The target is 4-diphosphocytidyl-2-C-methyl-D-erythritol kinase.

Target sequence: MQQLGRHHRAALSRPRDEVSGGAQGDPIALTIALPARAKLNLDLEVLGRTADGFHELRTTFQAIDLHDLLEIDRADETELTTSGLEISDHDNSVLKAHEALEQQMKRKLPARIHLHKRIPPGSGMGGASSDAAATLRALKTMFALEIDLRPVAEELGSDVPFFLKGGRARAQGRGEQLTQLTDEHVWFAIAWPGIELATGDVYRAWDEVKGEGPNHLRKAAEHVEPRLKEFAQRLGEGWRMTGSGSAFFKRTETPQQARESIGDLDVWTTVARAVAIW

Starting minibinder sequence: MSEDEIEFEGRIQVVSVFPDGEKVVLNPGKPGEPAPRNLKELRELLREEGLSEEKVNKIIELFRKALKEKRASIILEYLQEIVRILRDINQ

All structures and binding effects described here are computed predictions, and none has been measured.

The first variant carries R11K, and its predicted consequence is preserved binding. Binder position 11 lies in a loop, where neither arginine nor lysine keeps a steady contact with the target. The binder shifts its pose, but exchanging one long, positive side chain for another appears to matter little here. The starting design remains the parent sequence, on which the next change is made.

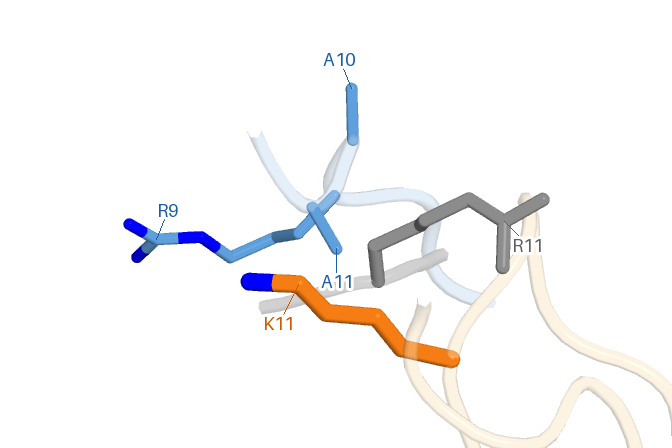
R11K is shown near target R9, A10 and A11 with the old binder laid onto the new pose, the old side chain in gray, the new one in orange and target residues in blue. Here and below, any dashes link polar atoms that lie close in one sampled model; the text counts only contacts that most of the models share.

For I12P, predicted affinity improves over the parent sequence. Neither residue makes a steady target contact from this binder loop, and as the pose shifts, binder I89 loses its packing against target P27, so the contacts do not explain the gain. Proline restricts the backbone and might favor a useful loop shape. I12P is carried forward.

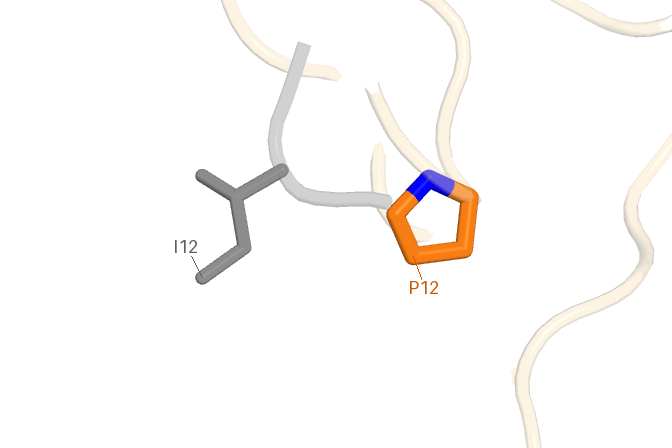
I12P is shown with the old binder laid onto the new pose and no target residue close enough to draw.

Following P31K, the modelled complex shows improved binding. The binder's loop proline only grazes target G22 and P27, whereas lysine packs against target G21 and forms a salt bridge with target D76. Reaching this acidic residue with a long, positive side chain plausibly helps, although the pose also shifts and brings binder F63 against target L30. P31K joins the parent sequence.

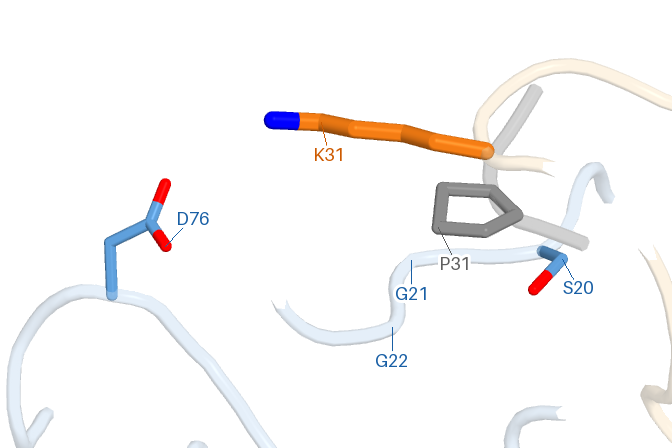
P31K is shown with target S20, G21, G22 and D76, the old binder superimposed on the new pose.

Under E33W and S73W together, predicted binding is far worse. In the parent sequence, binder loop residue E33 merely brushes target V19, while binder S73, in helix 3, hydrogen-bonds to the backbone of target W278. The variant cannot be placed reliably on the target, so its contacts are unknown. Tryptophan may be too bulky for the polar site around position 73, but the effects of the two changes cannot be separated. Neither is kept.

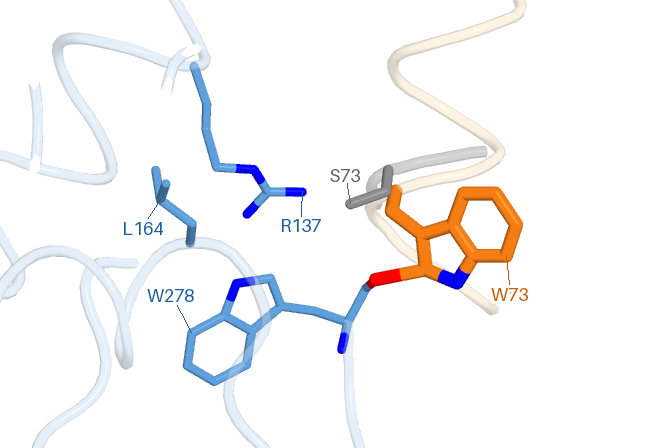
S73W is shown with target R137, L164 and W278.

Combining L45F with S73V leaves the binder's predicted hold on the target far looser. Before the change, binder L45 in helix 1 rests against target I28, and afterwards no dependable complex emerges. Valine lacks the hydroxyl that serine can offer to the backbone of target W278, and phenylalanine may crowd the contact with I28. Position 73 is common to this variant and the previous one, which makes it a suspect without isolating it. Both changes are dropped.

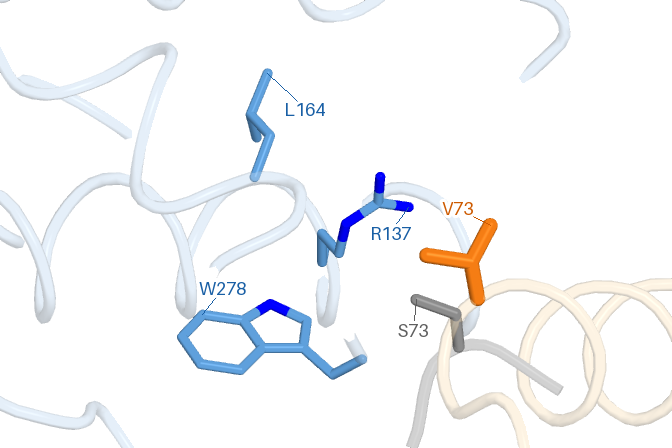
S73V is shown with target R137, L164 and W278.

On this prediction, L86H would make binding weaker. The leucine, in binder helix 3, packs against target I28. Histidine spreads across target D26, P27 and I28, but the pose shifts, separating binder L45 from target I28 and binder A72 from target W278. An aliphatic side chain seems to suit this hydrophobic spot better than a polar ring, even one that touches more of the target. L86 is retained.

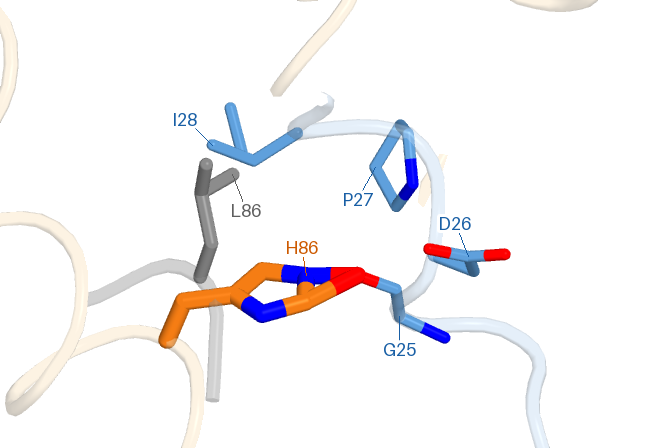
L86H is shown with target G25, D26, P27 and I28.

The predicted consequence of R11Y, N27I and S73N together is strengthened binding. In binder strand 2, N27 has only glancing contacts, whereas I27 packs against target T31 and pairs with it through backbone hydrogen bonding. In the shifted pose, binder V25 pairs likewise with target A33, consistent with isoleucine's preference for strands. Binder N73 keeps the hydrogen bond to the backbone of target W278, packs against that residue, and also bonds to target R137 and the backbone of target L164. Its amide can both donate and accept hydrogen bonds, which may suit a site where the tryptophan and valine variants fare poorly. Binder Y11 has no steady contact, replacing an arginine that just reaches target R16. No single change can be credited, and all three are carried forward.

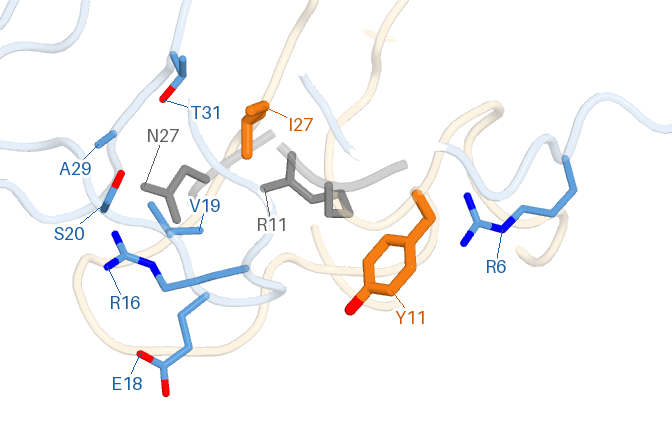
N27I and R11Y are shown with target residues including R16, V19, A29 and T31.

For E22A, predicted affinity shows no real departure from the parent sequence. The glutamate in binder strand 2 makes only marginal contact with target R37 and V275, and alanine instead packs against target P35. Elsewhere, hydrogen bonds from binder Q13 to target R14 and from binder G21 to target R37 disappear, and binder D20 approaches the similarly charged target D65. These effects may cancel, and the glutamate's charge appears dispensable. The change is not adopted.

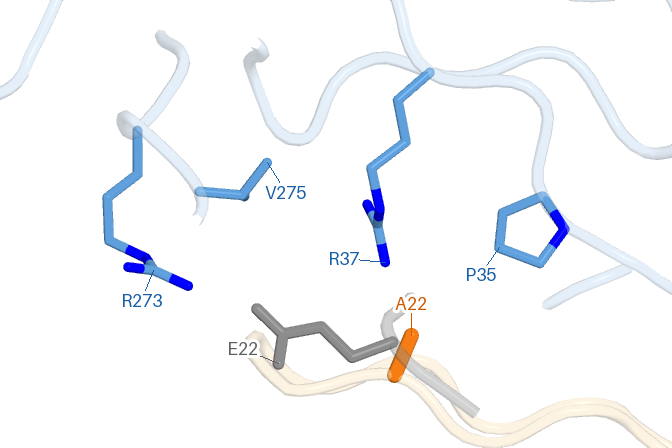
E22A is shown with target P35, R37, R273 and V275.

Following L76I, the modelled complex shows severely impaired binding. Binder L76, in helix 3, nestles against target L34, R137 and T141, and with isoleucine the binder has no reliable placement. Because this change is made alone and preserves size and hydrophobicity, it points to a requirement for shape. Isoleucine branches next to the backbone, which may fit this surface poorly or strain the helix. L76 stays.

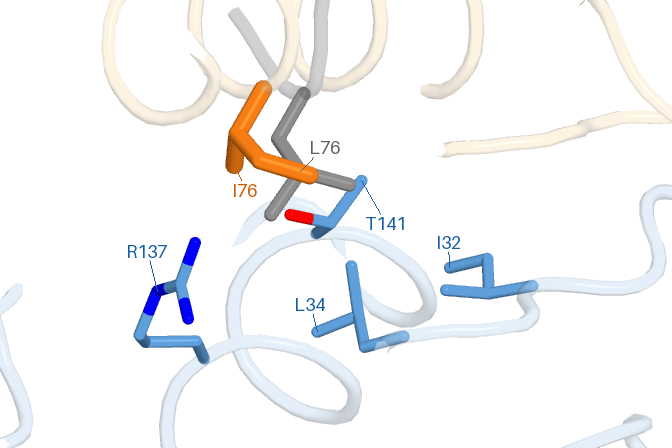
L76I is shown with target I32, L34, R137 and T141.

Under Q13L and V25M, binding is predicted to be worse. Binder loop residue Q13 hydrogen-bonds to the backbone of target R14, which a leucine side chain cannot do, and L13 only skims target R16. In binder strand 2, M25 preserves the backbone pairing with target A33 but loses valine's packing against it. Either loss could account for the decline, and the parent sequence is unchanged.

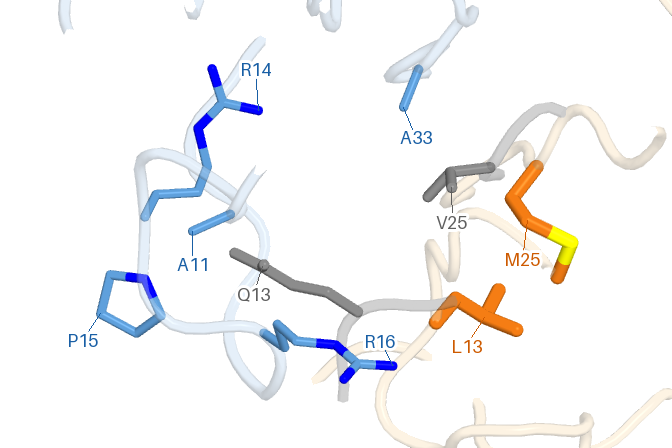
Q13L and V25M are shown with target A11, R14, P15, R16 and A33.

Together, G29S and Q80N leave the binder's computed hold on the target much looser. Binder Q80, in helix 3, lies along target K140, T141 and A144 and hydrogen-bonds to the backbone of target L145. The shorter asparagine gives up that packing and bonds to the backbone of target K140 instead. In binder strand 2, S29 keeps glycine's backbone pairing with target A29, but the pose shifts and binder V25 comes away from target A33. Reduced reach at position 80 and added bulk at position 29 are both possible causes. Neither change is kept.

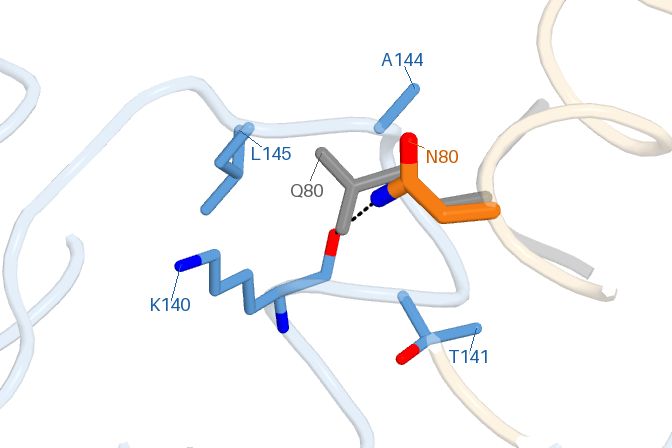
Q80N is shown with target K140, T141, A144 and L145.

On this prediction, E22S with P28I would make binding stronger. Both positions lie in binder strand 2. Where glutamate hardly engages the target, serine packs against target P35 and H67 and hydrogen-bonds to target R37. Binder position 28 touches the target only lightly with either residue. As the pose shifts, binder Y11 meets target D17, and binder D20 gains a salt bridge with target R37 while nearing the acidic target D65, although the hydrogen bonds from binder Q13 and G21 are lost. Since alanine at position 22 brings no gain, the serine hydroxyl may be useful, but P28I could also contribute. Both changes enter the parent sequence.

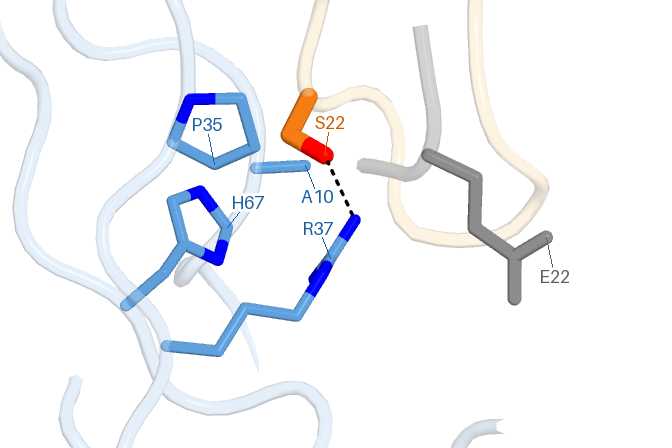
E22S is shown with target A10, P35, R37 and H67, the old binder superimposed on the new pose.

The expected consequence of K23Y is preserved binding. The lysine in binder strand 2 grazes target A33, L34 and P35, while tyrosine packs against target L12, A33 and L69. Binder L26 also gains contact with target I32, but binder L86 leaves target I28. The added aromatic packing yields no evident net benefit, and K23 is retained.

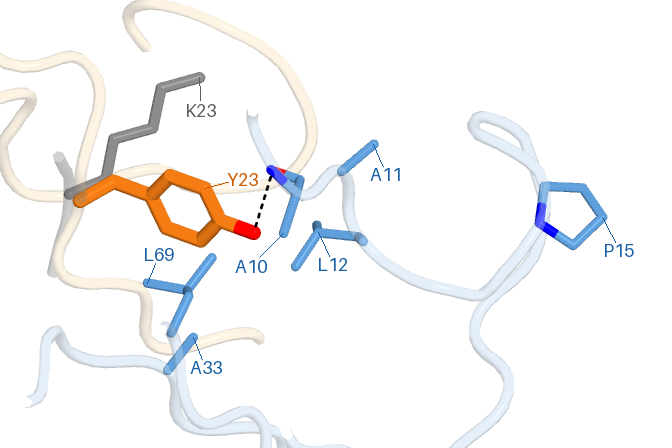
K23Y is shown with target residues including L12, A33 and L69.

For L79I, predicted affinity stays about level with the parent sequence. The leucine in binder helix 3 scarcely reaches target T141, and isoleucine packs against both T141 and target I32. Nearby, binder L86 replaces binder V83 against target L30. The same substitution that is so costly at position 76 is tolerated here, probably because L79 is less closely fitted to the target. It is not carried forward.

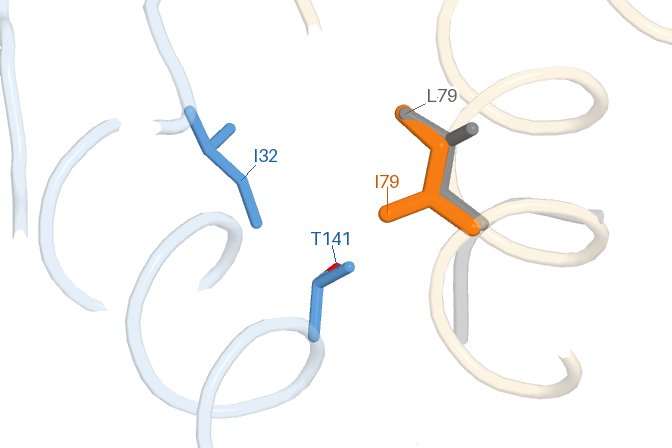
L79I is shown with target I32 and T141.

Following E9D, the modelled complex shows essentially unchanged binding. Neither acidic residue holds a steady target contact from this binder loop, so shortening the side chain while keeping its charge presumably has little to disturb. The parent sequence keeps E9.

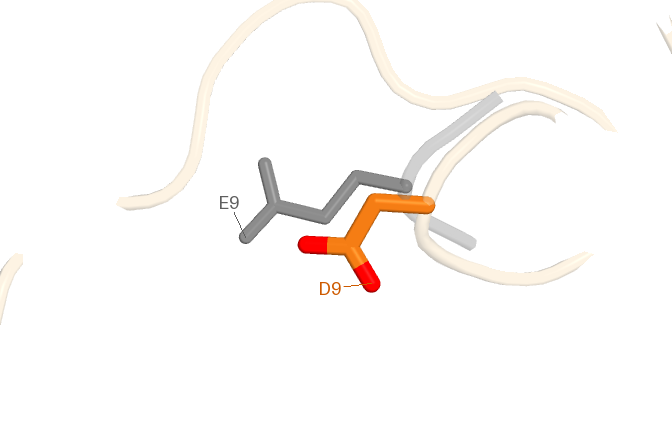
E9D is shown with no target residue near enough to draw.

Under S22A, K23N and K30Y, predicted binding is worse. Alanine at binder position 22 loses the hydrogen bond to target R37 and the close packing against target P35 and H67. Binder position 23 remains peripheral, and in the loop Y30 packs against target P27, which lysine only brushes. Binder F18 also parts from target P35, and binder V83 from target L30. The decline agrees with a role for the S22 hydroxyl, although this variant does not isolate it either. All three changes are discarded.

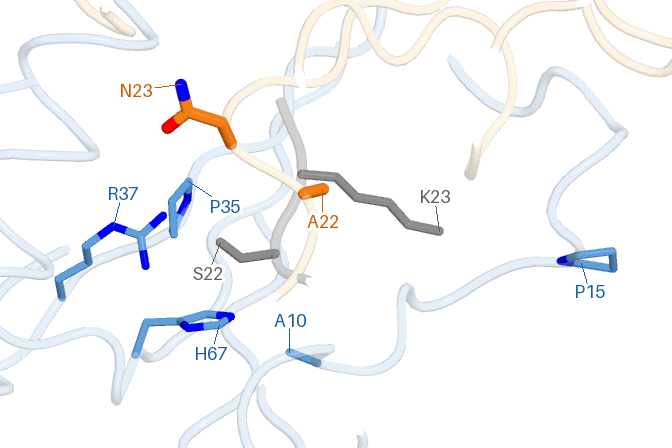
K23N and S22A are shown with target A10, P15, P35, R37 and H67.

Pairing F18L with V24I leaves the binder's predicted hold about as it was. In binder strand 1, leucine packs against target P35 just as phenylalanine does, suggesting that an aromatic ring is not essential. In binder strand 2, both valine and isoleucine sit at the fringe of target A33, L34 and P35. Binder L26 gains packing against target I32, while binder L86 loses it against target I28. Neither change is adopted.

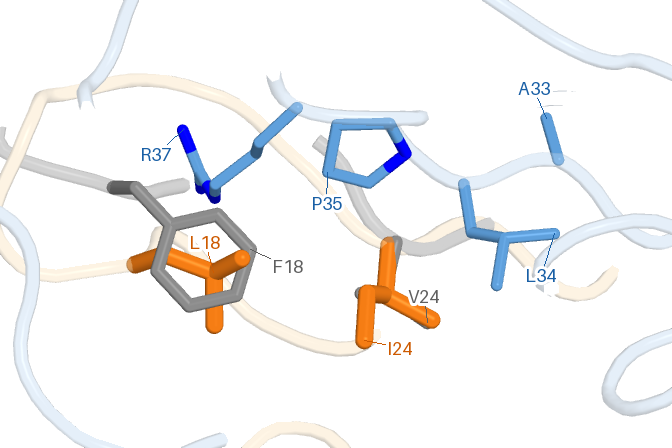
F18L and V24I are shown with target A33, L34, P35 and R37.

The best design overall carries R11Y, I12P, E22S, N27I, P28I, P31K and S73N. It is predicted to bind far better than the starting design, and its interface is modelled with confidence.

Final sequence: MSEDEIEFEGYPQVVSVFPDGSKVVLIIGKKGEPAPRNLKELRELLREEGLSEEKVNKIIELFRKALKEKRANIILEYLQEIVRILRDINQ

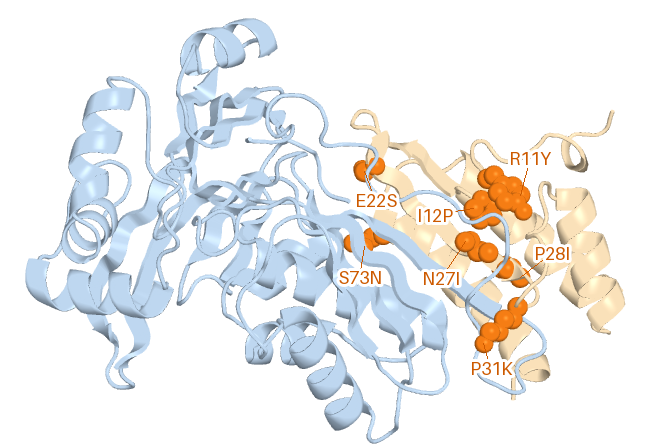
The whole final complex is shown with the target in pale blue, the binder in pale orange and the side chains that differ from the start as orange spheres.

Against this target, the predictions favor a binder that combines strand pairing with a closely fitted helix. Binder V25, I27 and G29 pair with the backbone of target A33, T31 and A29, and branched hydrophobic residues at positions 25 and 27 add packing. A small hydrogen-bonding residue appears to suit binder position 22, beside target P35 and R37. Along helix 3, the favored residues are asparagine at 73, bonding to target R137, L164 and W278, leucine at 76, glutamine at 80, reaching target L145, and leucine at 86, which joins binder L45 against target I28. Binder R84 adds a salt bridge to target E146, though no variant tests it. In the binder loops, proline at 12 and lysine at 31 each improve predicted binding, even though the lysine's salt bridge is absent from the final model.

The predictions most clearly disfavor isoleucine at binder position 76 and histidine at 86. With less certainty, because the changes come in combination, they also argue against tryptophan or valine at 73, a shorter side chain at 80, methionine at 25 and removal of the hydroxyl at 22. Extra packing at binder positions 23 and 79 brings no predicted gain.